Student: The target is the DNA-binding protein inhibitor Id-2-related protein from Pseudomonadaceae.

Target sequence: MSLTAEEIDDINLLIQYDLANTQAGLKIHQREASATTVETAARLHHRGLTTMDDGGYLTSLGLEAAEHAQALVTILRAK

Starting minibinder: SNEGKSPPEQLEDILEEMEKKLEENVDKSKEAAKEVFDETAAAVKKVVEDDEISEEDLKEMEAIAARMVWMQIDALALNQKLQAEKAEAKNN

Folding the sequences together gives this model.
Amino acid sequence: MSLTAEEIDDINLLIQYDLANTQAGLKIHQREASATTVETAARLHHRGLTTMDDGGYLTSLGLEAAEHAQALVTILRAK
Amino acid sequence: SNEGKSPPEQLEDILEEMEKKLEENVDKSKEAAKEVFDETAAAVKKVVEDDEISEEDLKEMEAIAARMVWMQIDALALNQKLQAEKAEAKNN
């Protein structure tokens, strides 16, 4: 399975959302961002995790995804 | 650990168990799936606490953890879809 890089990219973007202030959202400037970042933002939206394909806000499922992602990232980086 | 498995191998075993439990629980509730994830996260935490982890092993473990997160997201999304389909069928 060679999807690991995309899975990591998706998680890294998800955890950039401010979980304590979900109204902050996120904005990806597609003209200036890397192709990887643009594609990642689109994947999150396509999966129903965000409200816009260039960031927006987390959906209900997106918030749950980000919370799960943050939990494991915290565990792995706490050492 | 002295059990003969590397930290990445231990995480692969945890992922496999997570998958089995999610398959058994996806139709039940979001809470059941979240309990599976909590057990999974606790197991991962124990591996991290019990062993010294090389940078190379950590990178591999991060990839395995990403698969755990996505497996959980897919399970939650599937449960949400099934509940919506049941509600639609009942209304018609």

Tutor: All structures and effects of sequence changes here are inferred from computer predictions, not measured.

Student: Does I73->T in the binder weaken its interaction with the target?

Tutor: No, the predicted interaction tightens. I73, in the binder's third helix, rests against target A65. Threonine keeps that contact and adds target L61, although binder V44 loses touch with target L72. A smaller branched side chain may fit here more comfortably. This mutant becomes the parent sequence.

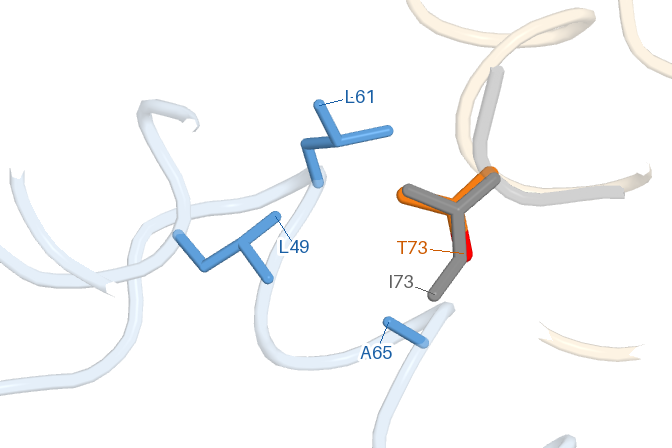
I73->T near target L49, L61 and A65, with the old side chain gray, the new one orange and target residues blue. The close-ups each come from a single predicted structure, whose polar contacts are dashed; some don't hold up in repeat predictions, and the text doesn't count them.

Student: Does binding survive K45->E/R67->W/Q72->M intact?

Tutor: No, predicted binding weakens sharply. In the parent, K45 in the second helix lies against target I75, while in the third helix R67 grazes target M1 and E7, and Q72 meets target H68. The mutant has no reliable placement on the target, so there are no new contacts to examine, and no single mutation can be blamed.

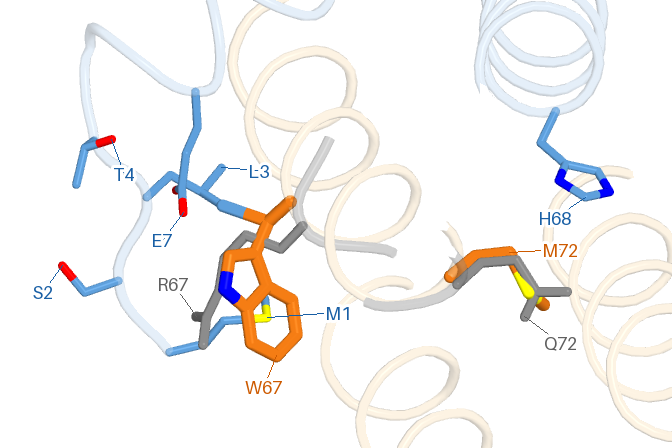
R67->W and Q72->M, with target M1, T4, E7 and H68.

Student: How does K34->N/W70->L/Q72->V look for binding?

Tutor: Promising: modelled binding improves. K34, in the second helix, merely leans on target E64, whereas asparagine hydrogen-bonds to both E64 and H68. W70 spans target E7, D10, I11, R47 and L49 and hydrogen-bonds to the E7 backbone; leucine keeps only E7, I11 and R47. Valine at 72 still meets target H68.

Nearby, binder A63 gains target I8, and binder A66 sits against E7 and I11. Smaller side chains may let the third helix settle closer, but the credit belongs to the set. All three mutations join T73 in the parent sequence.

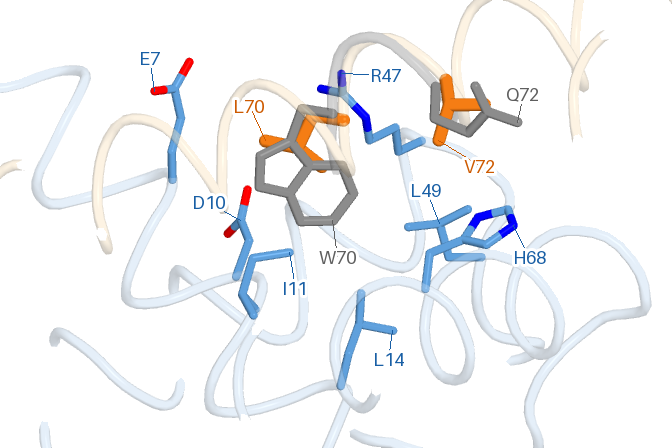
W70->L and Q72->V, with target E7, D10, I11, R47, L49 and H68.

Student: What is the net effect on binding when the parent sequence takes F37->T?

Tutor: A large predicted loss. F37 extends from the second helix onto target H68 and L72, and with threonine no convincing complex forms. A short, partly polar side chain probably cannot cover the surface the ring does.

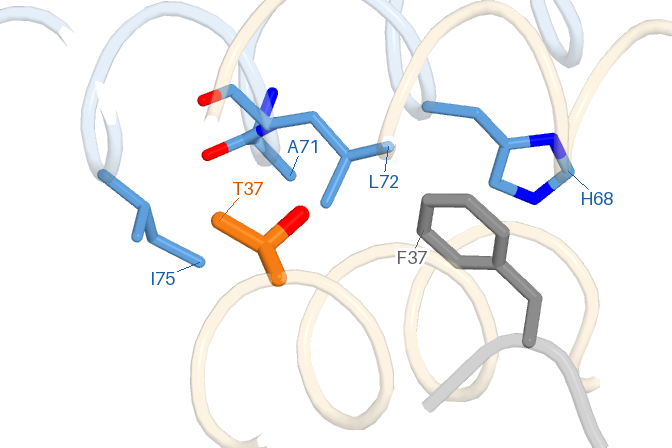
F37->T overlaid on the earlier design's pose, with target H68, A71, L72 and I75.

Student: Does E88->A weaken the interaction?

Tutor: No, the computed interaction is essentially unaffected. Position 88 lies near the end of the third helix, and neither residue makes lasting contact with the target. The parent keeps E88.

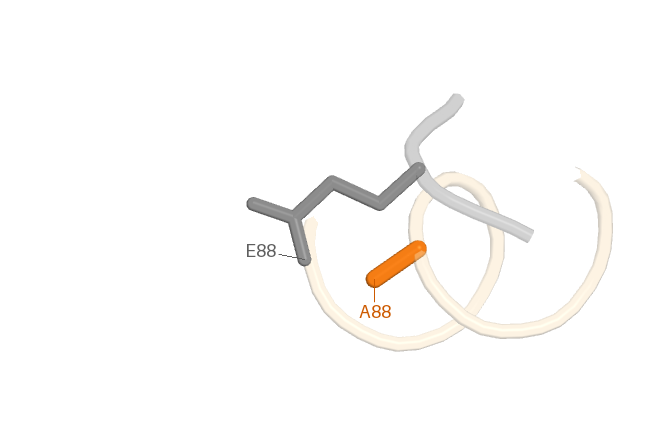
E88->A, with no target residue close enough to be drawn.

Student: Does binding survive D27->S/L76->I/E88->A intact?

Tutor: Yes, intact, according to the prediction. Position 27, in the first helix, and position 88 have no consistent target contact before or after. At binder position 76, leucine touches target E64, while isoleucine touches target L61 instead. With no advantage, the parent stays.

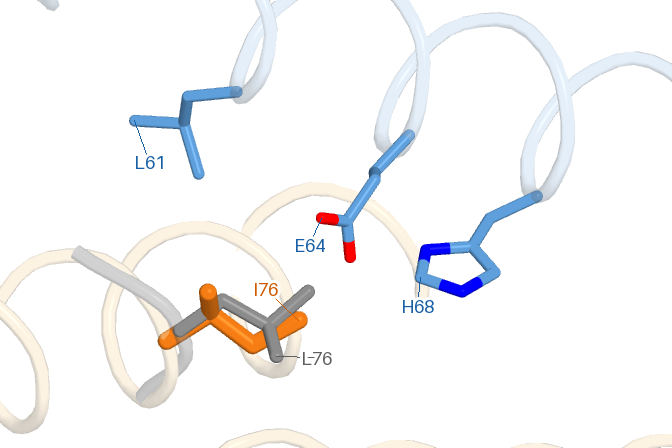
L76->I, with target L61, E64 and H68.

Student: How does A66->I look for binding?

Tutor: Poor; predicted binding deteriorates. A66 nestles against target E7 and I11, and isoleucine reaches I8 as well. But binder A63 loses I8, binder R67 loses its salt bridge to E7, and binder L70 loses target R47. The extra bulk seems to wedge the surfaces apart, costing its neighbours more than it adds.

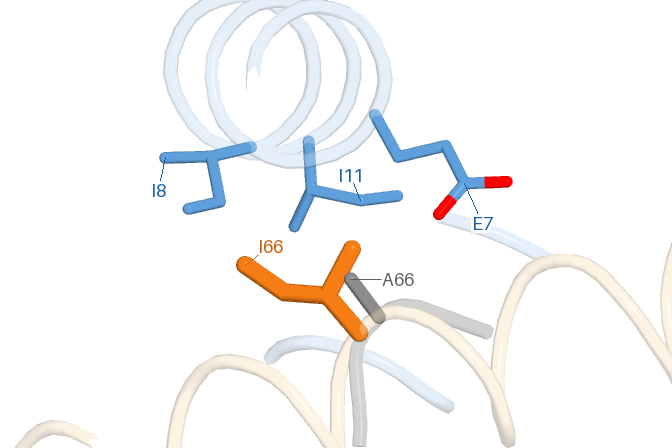
A66->I, with target E7, I8 and I11.

Student: What is the net effect of L76->I alone?

Tutor: No net effect is predicted. The side chain again trades target E64 for L61. Two similarly sized hydrophobic residues apparently serve equally well here, and the parent retains leucine.

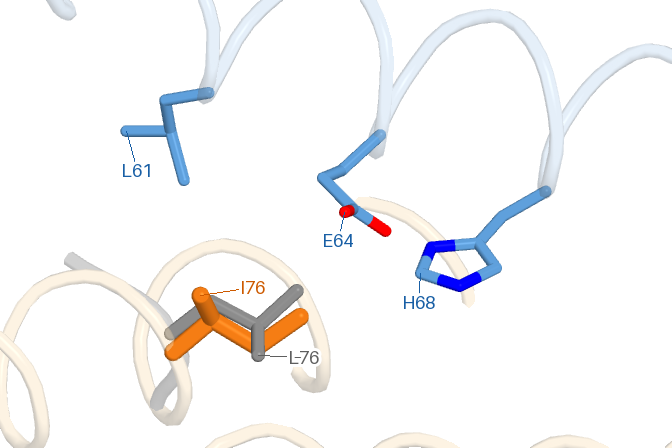
L76->I on its own, with target L61, E64 and H68.

Student: Does A66->T weaken the interaction?

Tutor: Yes, it greatly weakens the modelled interaction. Threonine keeps alanine's contacts with target E7 and I11 and adds target L3, which binder R67 now touches too, but binder L70 again loses R47. Branching may crowd this site, and a hydroxyl may be unwelcome beside I11. The contacts alone don't explain so large a drop.

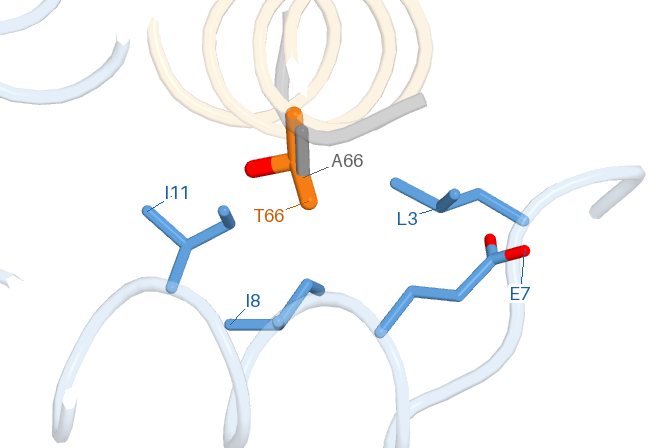
A66->T, with target L3, E7, I8 and I11.

Student: Does binding survive F37->M/A63->I/R67->Y intact?

Tutor: No, it is predicted to weaken. Methionine preserves F37's contacts with target H68 and L72. At 63, isoleucine touches target L3 and I8 where alanine touches T4 and I8. Tyrosine at 67 lies against target E7 but, being uncharged, cannot replace arginine's salt bridge. Binder N34 also loses its hydrogen bond to E64. Those lost polar interactions could matter, though the mutations' effects can't be separated.

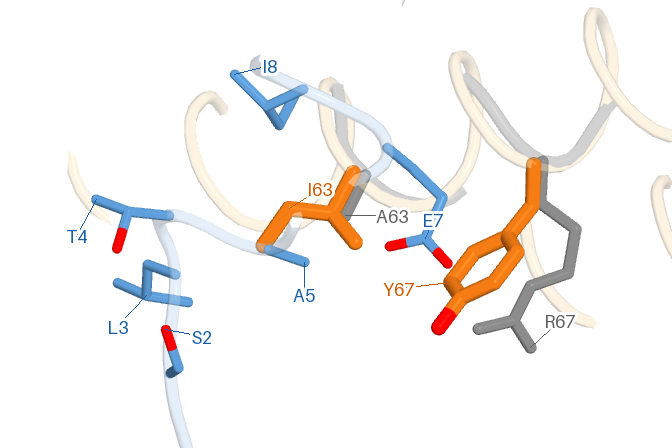
A63->I and R67->Y, with target L3, T4, E7 and I8.

Student: How does K45->W look for binding?

Tutor: Unremarkable, with expected binding about the same. Tryptophan lies against target I75 just as lysine does. There seems to be room for a large ring, but no reward for it.

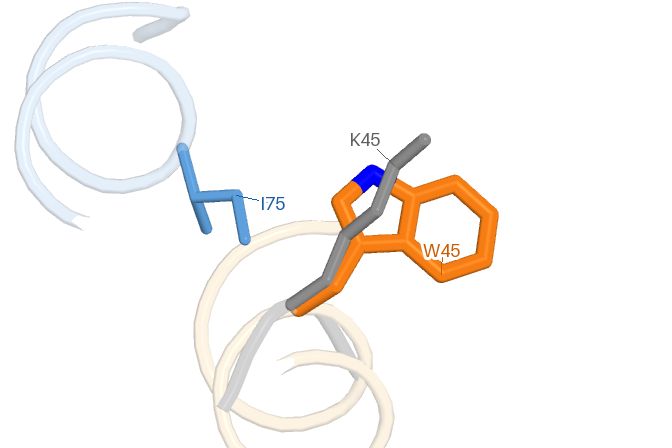
K45->W, with target I75.

Student: What is the net effect of altering the parent sequence with K45->E?

Tutor: Essentially none in the prediction. Glutamate also touches target I75, presumably through its carbon stem, so charge appears unimportant and K45 stays. This suggests that the collapse of K45->E/R67->W/Q72->M owes more to the other two mutations, although that mutant has a different parent.

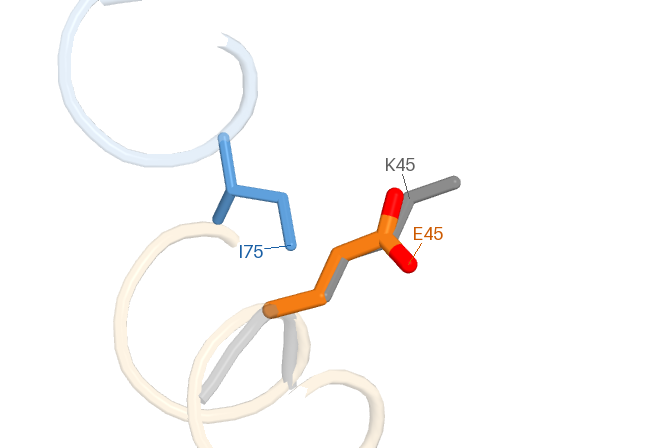
K45->E, with target I75.

Student: Does F37->R weaken the interaction?

Tutor: Yes, the predicted interaction is far weaker. The ring's contacts with target H68 and L72 give way to a binder with no dependable position. Arginine is long but charged, so together with threonine it suggests that this site needs hydrophobic bulk.

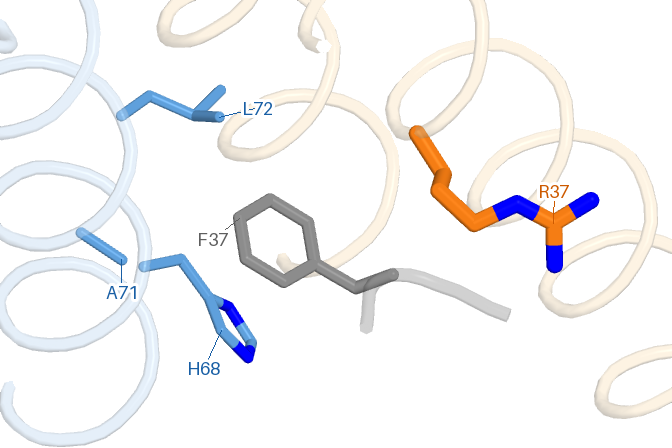
F37->R overlaid on the earlier design's pose, with target H68, A71 and L72.

Student: Does binding survive F37->H/A63->T/A66->Y intact?

Tutor: No, computed binding falls steeply, and the complex is too uncertain to read contacts from. Histidine puts a more polar ring where F37 covers target H68 and L72. Threonine enlarges A63, beside target T4 and I8, and tyrosine greatly enlarges A66, beside E7 and I11. Positions 37 and 66 are each sensitive alone, but any of the three could contribute.

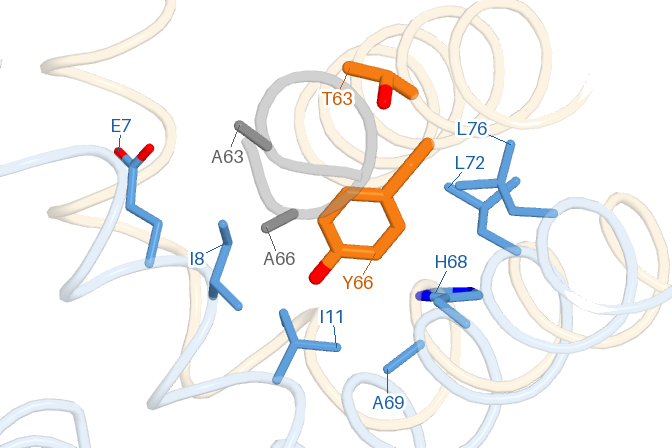
A66->Y and A63->T overlaid on the earlier design's pose, with target residues including E7, I8 and I11.

Student: How does L70->Q look for binding?

Tutor: Very poor; modelled binding deteriorates badly. L70 fits against target E7, I11 and R47, while the glutamine mutant finds no credible docking position. Despite the charged neighbours, the site probably needs a nonpolar group to cover I11 and the carbon stems of E7 and R47. Both leucine and the original tryptophan offer that.

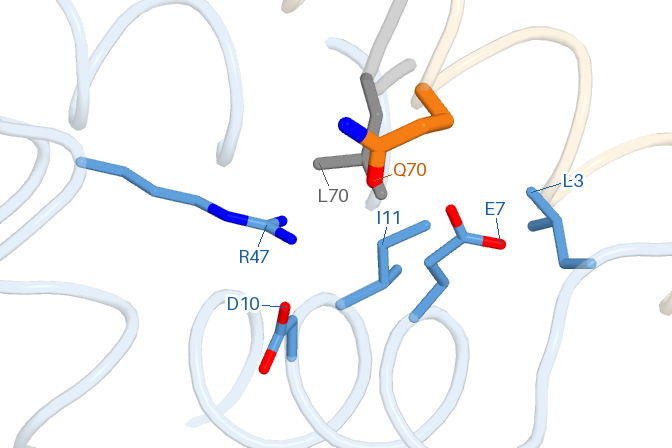
L70->Q, with target E7, D10, I11 and R47.

Student: What is the net effect of V69->A on the parent sequence?

Tutor: A net loss in predicted binding. V69, in the third helix, contacts target I11, A65, H68 and A69, and alanine reaches only A69. Binder F37 picks up target A71, but binder L70 loses R47. Trimming valine likely leaves a hollow in the middle of the interface.

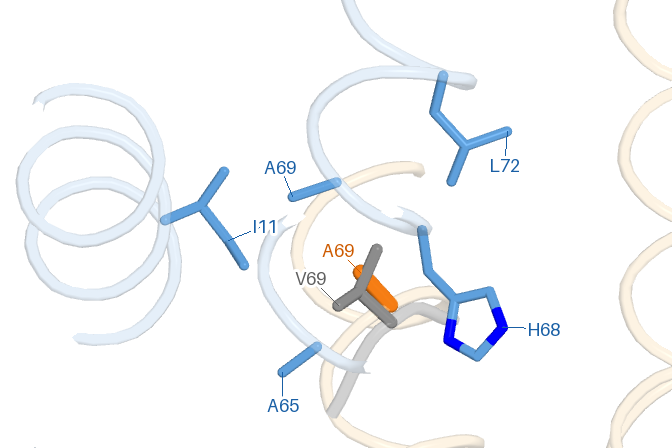
V69->A, with target I11, A65, H68 and A69.

Student: Does A66->L weaken the interaction?

Tutor: Yes, it weakens the computed interaction severely. Leucine touches target E7 and I11, as alanine does, while the distant hydrogen bond from binder N34 to target E64 disappears. That hardly accounts for the size of the loss. Still, isoleucine, threonine and leucine all do worse than alanine, which points to a shortage of room.

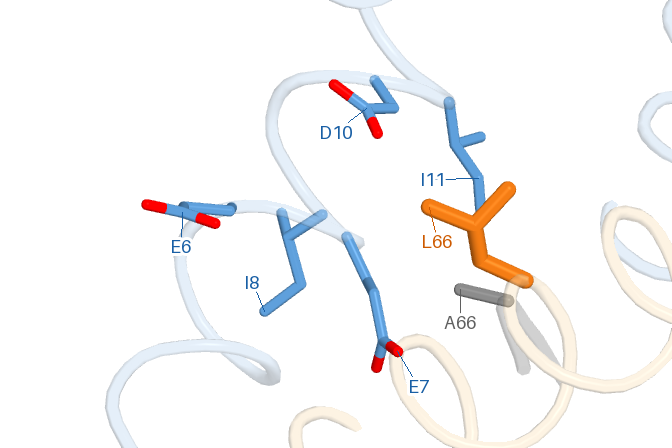
A66->L, with target E7, I8 and I11.

Student: Does binding survive K45->L/D51->T/A66->L intact?

Tutor: No, expected binding is much weaker. Leucine at 45 keeps target I75. Binder D51, in a loop, has no regular partner, whereas threonine there gains a backbone hydrogen bond with target K79. Leucine at 66 keeps I11 but loses E7, binder A63 loses I8, and binder N34 loses its bond to E64. Since A66->L is so damaging alone, it is the likely cause, and the other mutations don't rescue it.

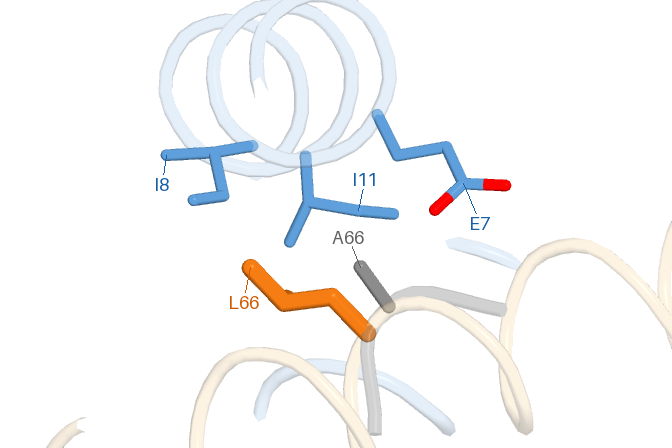
A66->L within the triple mutant, with target E7, I8 and I11.

Student: How does K45->F/A65->R/V72->H look for binding?

Tutor: Very poor; predicted binding drops heavily, leaving no trustworthy bound arrangement. In the parent, binder K45 meets target I75, binder A65 meets target L72, and binder V72 meets target H68. Position 45 tolerates other substitutions, so suspicion falls on the large, charged arginine beside a leucine, or on the histidine, though neither is isolated.

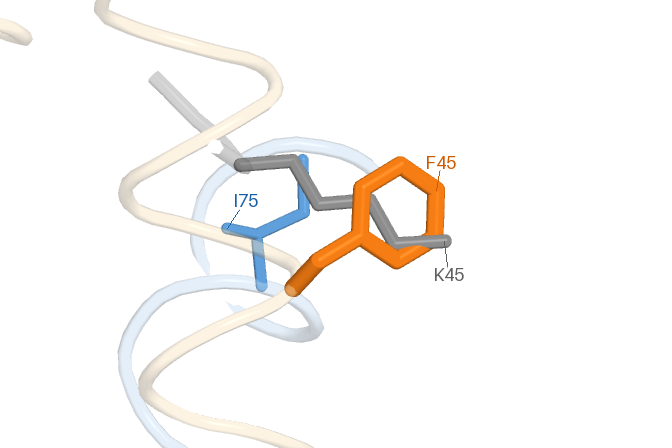
K45->F overlaid on the earlier design's pose, with target I75.

Student: Which design comes out best overall?

Tutor: The one carrying K34->N/W70->L/Q72->V/I73->T. Its interface is modelled with confidence, and its predicted binding is far better than the starting design's.

Final sequence: SNEGKSPPEQLEDILEEMEKKLEENVDKSKEAANEVFDETAAAVKKVVEDDEISEEDLKEMEAIAARMVLMVTDALALNQKLQAEKAEAKNN

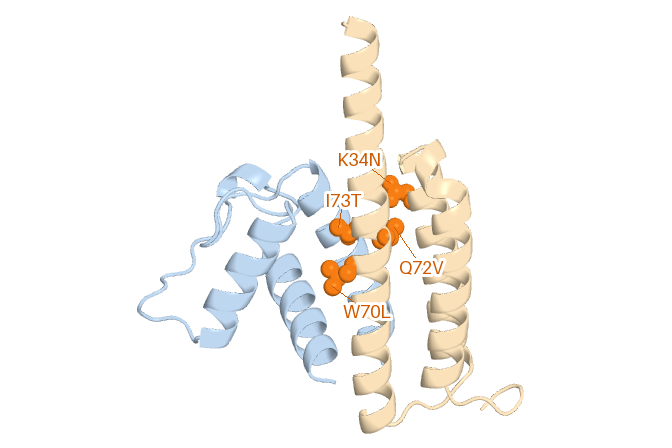
The final complex, with the target pale blue, the binder pale orange and side chains that differ from the start as orange spheres.

Student: What does this target want from a binder?

Tutor: The predictions favor a snug, mostly hydrophobic fit from the second and third helices. Binder position 37 wants a large nonpolar side chain, such as phenylalanine, over target H68 and L72. Around target I11, they favor tiny alanine at binder position 66, valine's fuller shape at 69 and a nonpolar residue such as leucine at 70. Threonine is preferred to isoleucine at 73, facing target L61 and A65.

N34, with its hydrogen bonds to target E64 and H68, and V72 are favored as a set with L70. The best model also has salt bridges from binder K30, E62, R67 and D74 to target E64, R77, E7 and R47, respectively, though none is tested alone. Binder positions 45 and 88 appear permissive, and 76 accepts leucine or isoleucine.

The predictions argue against polar or charged residues at 37, a polar one at 70, shrinking 69 and enlarging 66, even when the larger side chain touches more of the target.